Biochemist: The target is endoribonuclease L-PSP from Dacrymycetaceae, or possibly one domain of it. The site is a largely helical surface bordered by loops.

Target sequence: MSVKRITVAEAPTPVAPYSHAVAFNGTLYVSGQIPTVGKTGNIVEGGIREQVRESLTNLKVVLDGAGSGIDMVMKCNVYLKDMNDFNDMNDVYGEFFAEHKPARTAVQVARLPRDVMVEIECVAALKA

Starting minibinder, 65 residues: RSAREAFIEQYERLSRELSKAQRDLKKVLKSGSASKKDLEKATFLVRLHARSLALAIKRYERTLQ

This is the structural model for those sequences.
């Protein structure tokens, strides 16, 4: 049984030494997604709602490309620059997860990469 | 499991997601009381799932080259 490092061509290109996801024993560990747009790496324009939507879109691209999916997510960790954004974040989060509700942690952090407002990571099951 | 078999399963799953989003948008459009926010959310979900399906097809096409 070995650790598999996964790159998803359609996901934003990593600019640091990390993989989009790593698989082991049927479980997929997905790197934190910041709200970069496509392959250019520019941060999406707008506030917390736009940034959450883009981060979750990036997460879905990695999940689908790695043999998983939104419906297979077991745990999400949401990292916010400002906890006052929780309700706006939660509204958009529900667009993706209302049907298949993973476990969740949401916390405020001192700073995020590129000074974004949100970063989201997850752990998911792989499709058999 | 072949790449073809894996793609067919993913295609079917993503197609169901898109179909559900399309039905939900249709319900919003038929509602006399739907808010602008409801319409924007439903429209976004159709675009999201359509993009996901298109990317899966493109990914599979690469394996044929």
């Amino acid at each position: 049984m070995s650790v598999k490092r996964i790159t998803v061509a359609e996901a934003p290109t990593p600019v640091a030494p990390y993989s989009h996801a790593v698989a082991f024993n049927g479980t997929l560990y997905v790197s934190g997604q910041i709200p970069t747009v496509g392959k250019t790496g520019n941060i999406v324009e707008g506030g917390i709602r736009e940034q959450v939507r883009e981060s979750l879109t990036n997460l879905k691209v990695v999940l689908d490309g790695a043999g998983s999916g939104i419906d297979m997510v077991m745990k999400c960790n949401v990292y916010l620059k400002d906890m006052n954004d929780f309700n706006d974040m939660n509204d958009v989060y529900g667009e993706f997860f209302a049907e298949h509700k993973p476990a969740r942690t949401a916390v405020q952090v001192a700073r995020l990469p590129r000074d974004v407002m949100v970063e989201i990571e997850c752990v998911a099951a792989l499709k058999a | 499991r072949s790449a073809r078999e894996a793609f067919i399963e993913q295609y079917e799953r993503l197609s169901r997601e898109l179909s559900k989003a399309q039905r939900d948008l249709k319900k919003v459009l038929k509602s006399g009381s739907a808010s602008k926010k409801d319409l924007e959310k439903a429209t976004f979900l159709v675009r999201l799932h359509a993009r996901s399906l298109a990317l899966a097809i493109k990914r599979y096409e690469r394996t044929l080259q």

Structural biologist: All structures and binding outcomes here are computed, not measured. Each variant is made from and compared with the best design so far, the template.

Biochemist: What happens with leucine 45 to isoleucine and leucine 55 to methionine?

Structural biologist: The variant ranks lower. Both sit in the binder's second helix, but neither design docks reliably, so contacts cannot explain it.

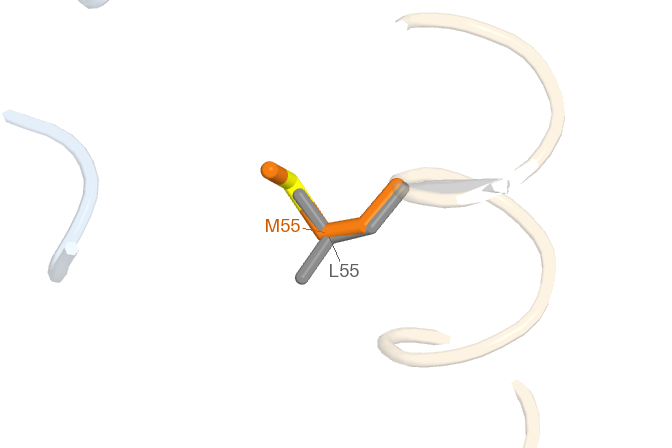
Leucine 55 to methionine, old binder overlaid on the new pose, with the old side chain gray, the new orange, and no target residue (otherwise blue) near enough to draw. Dashes in these pictures mark polar contacts in a single prediction; only those that persist from model to model count as bonds in the text.

Biochemist: And leucine 48 to phenylalanine, in that same helix?

Structural biologist: It comes out behind in the prediction, still without a dependable placement to interpret.

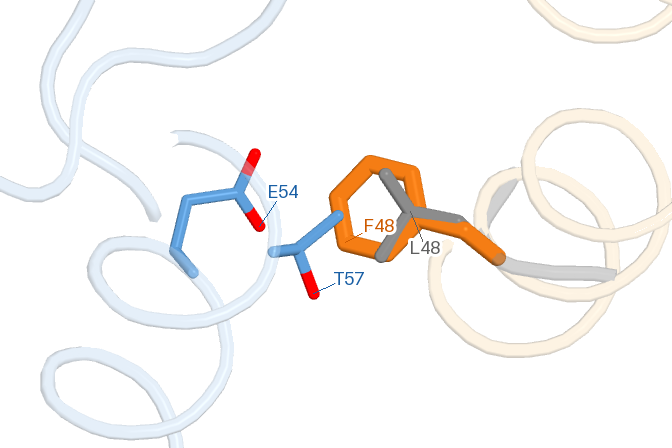
Leucine 48 to phenylalanine, old binder overlaid on the new pose, with target Glu54 and Thr57.

Biochemist: What about arginine 1 to methionine?

Structural biologist: That ranks far higher and becomes the template. The binder now has a defined pose, yet Met1, in its terminal loop, only grazes target Ala128, which hardly explains the gain.

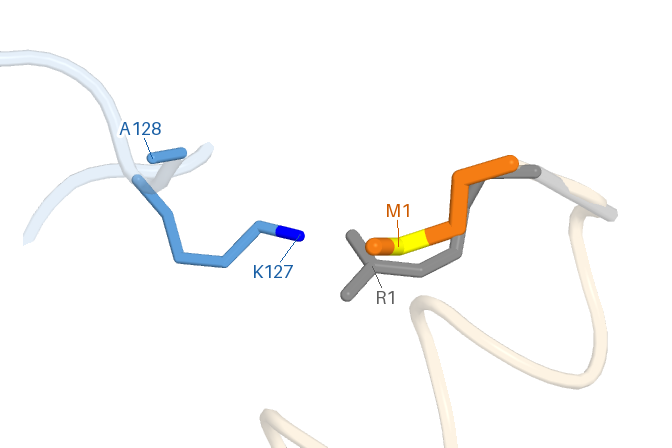
Arginine 1 to methionine, with target Lys127 and Ala128.

Biochemist: Leucine 14 to glutamine, with arginine 59 to leucine?

Structural biologist: This is expected to be a much weaker binder, and its placement becomes uncertain. Leu14, in the first helix, only brushes target Lys60 and Asp64, while Arg59, in the second, lies against target Gly65 and forms a salt bridge with Glu10. Leucine cannot replace that charge, though glutamine might also disturb the binder's own packing.

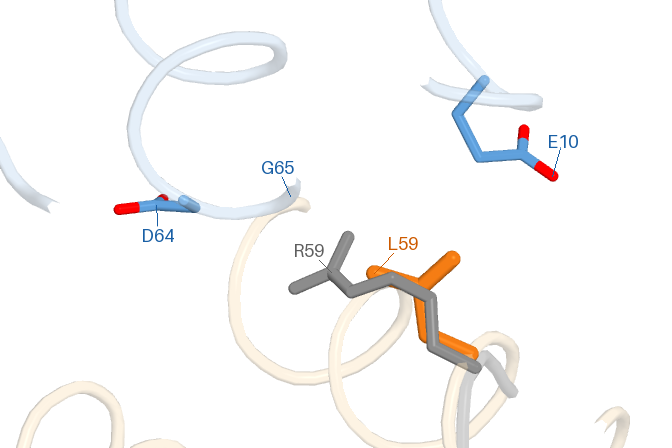
Arginine 59 to leucine, with target Glu10, Asp64 and Gly65.

Biochemist: How do glutamate 9 to tyrosine and arginine 13 to lysine fare?

Structural biologist: They are predicted to stabilize the complex, and both enter the template. In the first helix, Glu9 scarcely reaches target Ala128, whereas Tyr9 rests against target Lys127. Position 13 keeps its hydrogen bond to the target's Ser68 backbone but switches its salt bridge from Asp64 to Asp71. Either substitution could be responsible.

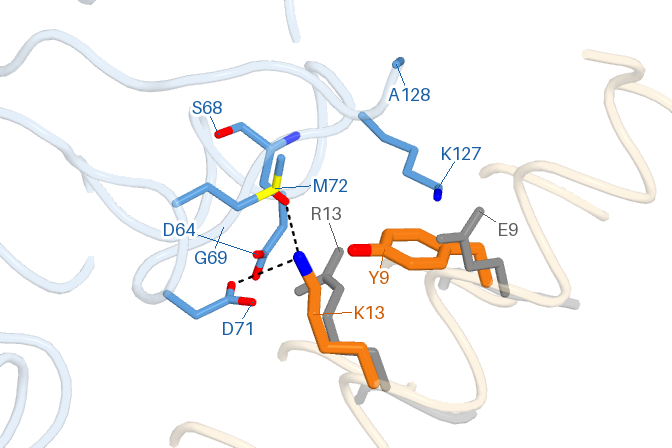
Arginine 13 to lysine and glutamate 9 to tyrosine, with target Asp64, Ser68, Asp71 and Lys127.

Biochemist: Glutamine 10 to valine, plus leucine 48 to valine?

Structural biologist: The pair ranks lower. Val10 cannot make glutamine's hydrogen bond to the target's Ser68 backbone, and Val48 keeps target Thr57 and Phe96 but loses Lys60. New packing elsewhere along the second helix apparently fails to compensate.

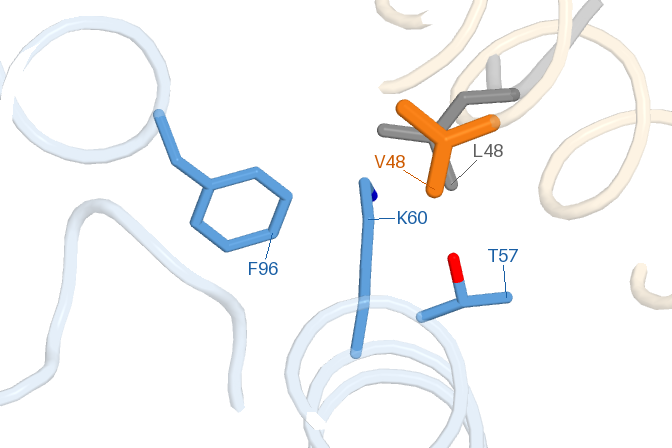
Leucine 48 to valine, with target Thr57, Lys60 and Phe96.

Biochemist: What of leucine 55 to arginine and arginine 59 to threonine?

Structural biologist: They are predicted to weaken binding. Arg55 retains leucine's contacts with target Glu10 and Val61, but Thr59 offers Glu10 a hydrogen bond in place of a salt bridge. The positive charge may be better placed at 59.

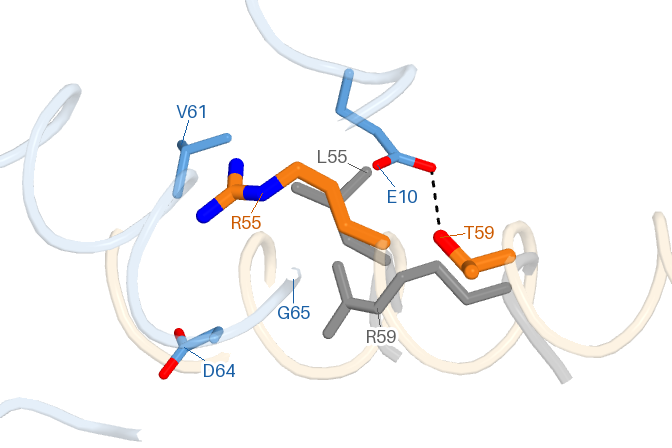
Leucine 55 to arginine and arginine 59 to threonine, with target Glu10, Val61 and Gly65.

Biochemist: Glutamate 17 to serine, alongside leucine 45 to alanine?

Structural biologist: That variant falls behind in the prediction. Glu17, in the first helix, pairs with target Lys60, and Leu45 leans on target Glu95. Neither replacement keeps a steady contact, probably because both are too short.

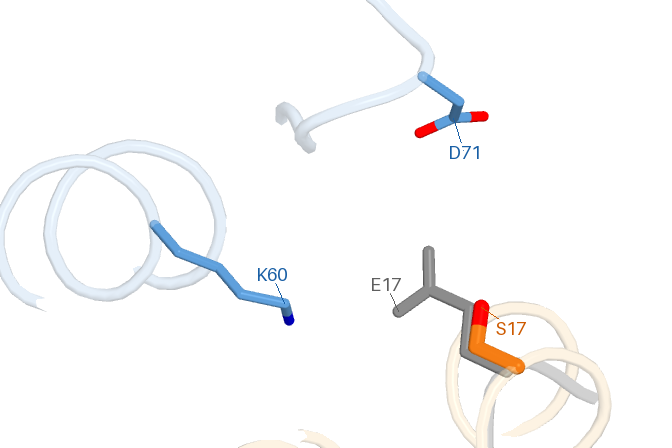
Glutamate 17 to serine, with target Lys60 and Asp71.

Biochemist: Suppose we take tyrosine 9 to glutamate and leucine 55 to asparagine?

Structural biologist: A weaker binder is expected. Glu9 only skims target Lys127, and Asn55 keeps target Glu10 but loses Val61. Both substitutions remove nonpolar surface, a plausible cost.

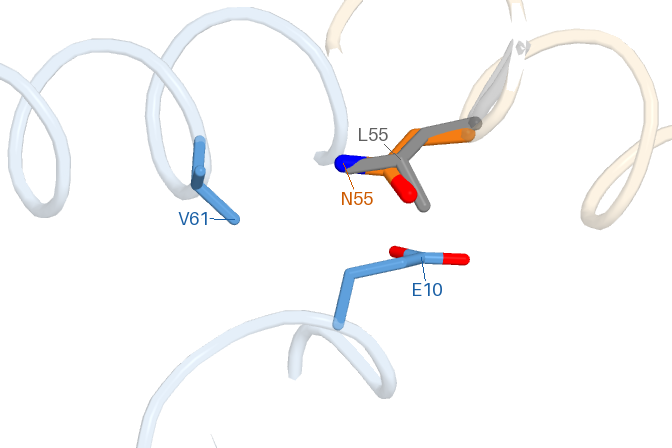
Leucine 55 to asparagine, with target Glu10 and Val61.

Biochemist: And arginine 51 to tyrosine with arginine 59 to lysine?

Structural biologist: Together they are predicted to destabilize the complex. Tyr51 settles against target Thr57 and Val61, which arginine hardly reaches. However, Lys59 loses the salt bridge to target Glu10 and hydrogen bonds to the Gly65 backbone, suggesting that arginine's reach matters as well as its charge.

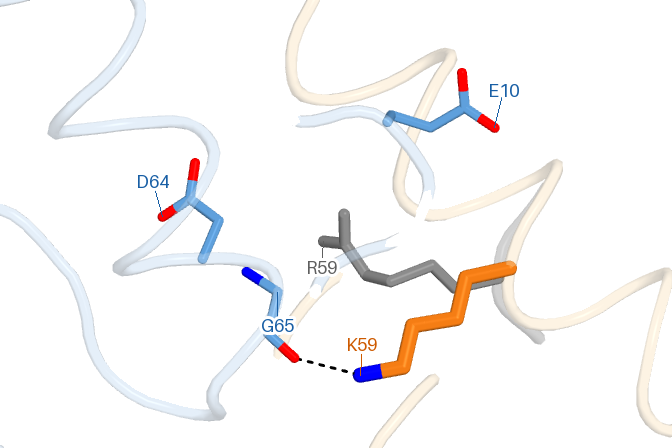
Arginine 59 to lysine, with target Glu10, Asp64 and Gly65.

Biochemist: Alanine 3 to aspartate, and lysine 13 to arginine?

Structural biologist: The ranking is about the same, so the template stays. Position 3 has no steady target contact either way. Arg13 preserves the bonds to target Ser68 and Asp71, so either basic residue seems to serve.

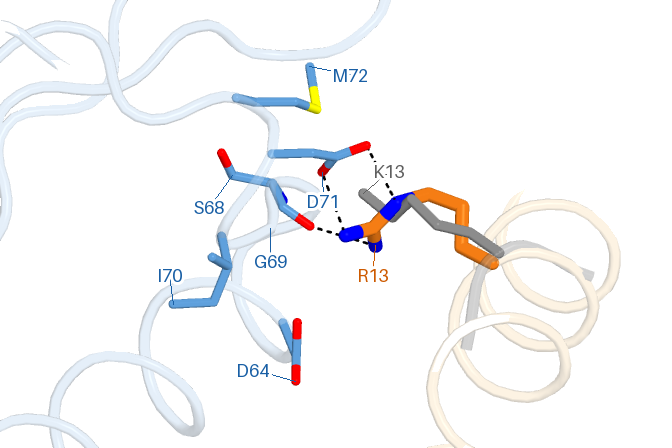
Lysine 13 to arginine, with target Asp64, Ser68 and Asp71.

Biochemist: What does lysine 41 to glycine do?

Structural biologist: It comes out roughly level in the prediction and is not kept. Lys41, in the second helix, lies against target Glu95, while glycine just grazes Glu95 and Arg53. That packing appears dispensable.

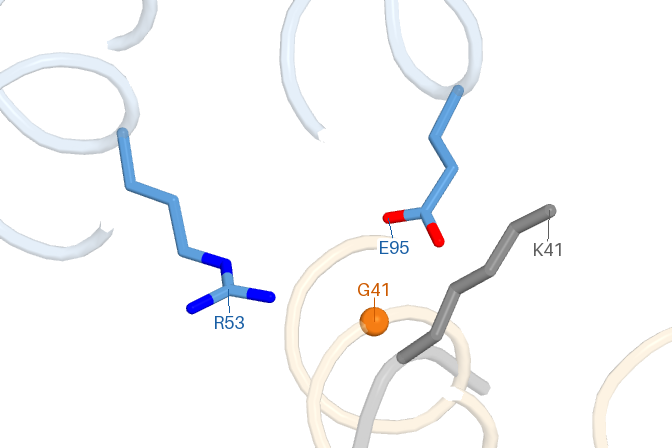
Lysine 41 to glycine, with target Arg53 and Glu95.

Biochemist: Serine 52 to glutamate, with leucine 55 to lysine?

Structural biologist: This ranks far lower, with no reliable docking. In the template, Ser52 hydrogen bonds to target Lys60, and Leu55 covers target Glu10 and Val61. Glutamate may crowd the interface, or lysine may suit the valine poorly.

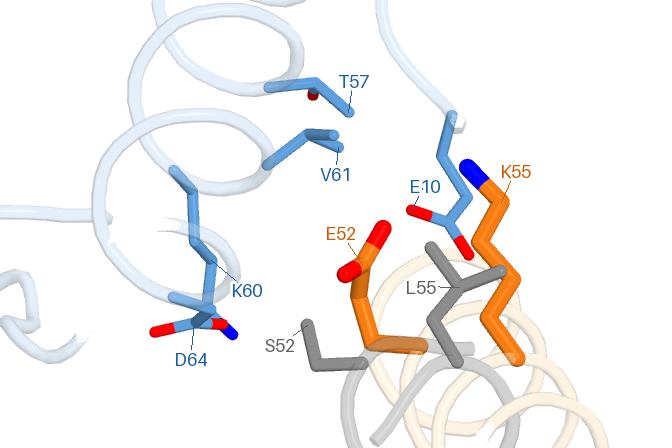
Serine 52 to glutamate and leucine 55 to lysine, with target Glu10, Lys60, Val61 and Asp64.

Biochemist: How about lysine 41 to glycine with phenylalanine 44 to tryptophan?

Structural biologist: That is expected to be a much stronger binder, and it becomes the template. Phe44, in the second helix, contacts target Arg53 and Phe96. Tryptophan keeps both, extends to target Leu56 and Val92, and hydrogen bonds to Thr57. Since Gly41 alone changes little, the larger ring and its NH donor probably deserve the credit.

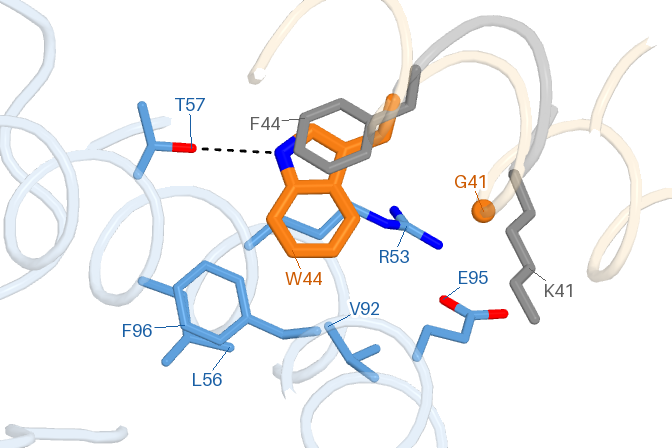
Phenylalanine 44 to tryptophan and lysine 41 to glycine, with target Arg53, Leu56, Thr57, Val92 and Phe96.

Biochemist: Tryptophan 44 to glutamine, plus leucine 48 to phenylalanine?

Structural biologist: The variant comes out far behind in the prediction, and its pose is uncertain. Glutamine presumably cannot fill tryptophan's hydrophobic patch, while phenylalanine may fit badly where Leu48 meets target Thr57, Lys60 and Phe96.

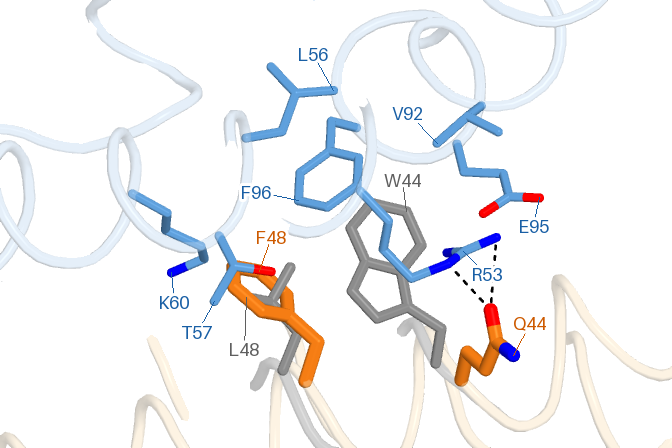
Tryptophan 44 to glutamine and leucine 48 to phenylalanine, with target Leu56, Thr57, Lys60, Val92 and Phe96.

Biochemist: And glutamate 17 to lysine?

Structural biologist: It is predicted to weaken binding greatly. Glu17 pairs with target Lys60, despite lying near the like charge of Asp71. Lysine instead touches target Ile70 and pairs with Glu99. Those gains apparently cannot replace the Lys60 salt bridge, which the serine variant also loses.

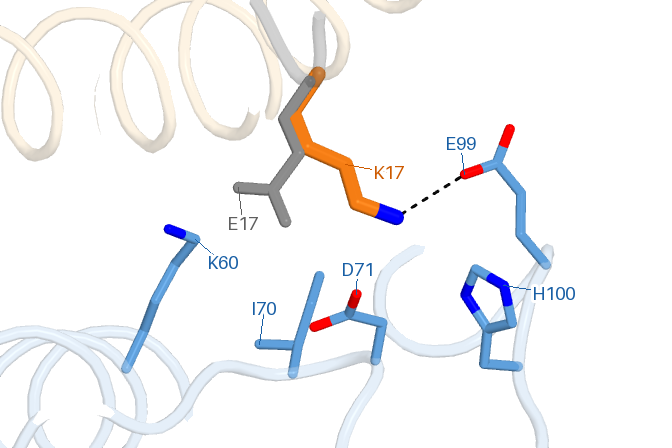
Glutamate 17 to lysine, with target Lys60, Ile70, Asp71 and Glu99.

Biochemist: Which design is best overall?

Structural biologist: The one carrying Met1, Tyr9, Lys13, Gly41 and Trp44. It ranks far above the start and has a confidently predicted interface.

Its sequence: MSAREAFIYQYEKLSRELSKAQRDLKKVLKSGSASKKDLEGATWLVRLHARSLALAIKRYERTLQ

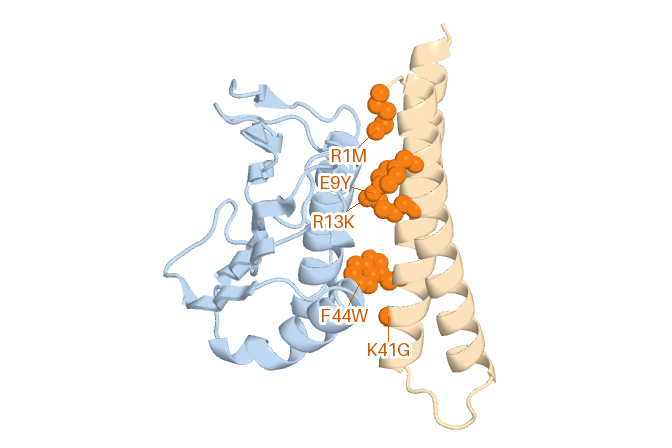
The final complex, with the target pale blue, the binder pale orange and side chains that differ from the start as orange spheres.

Biochemist: So what does this target want from a binder?

Structural biologist: Most clearly, the predictions favor tryptophan at binder position 44, against target Leu56, Val92 and Phe96, and glutamate at 17, facing target Lys60. Paired substitutions suggest, less firmly, leucines at 45, 48 and 55, a small polar residue at 52, and arginine at 59 for target Glu10. On the first helix, they favor tyrosine at 9, a hydrogen bond donor at 10, and either lysine or arginine at 13 for target Asp71. Avoid reversing the charge at 17, losing the ring at 44, replacing Arg59, or putting long charged residues at both 52 and 55.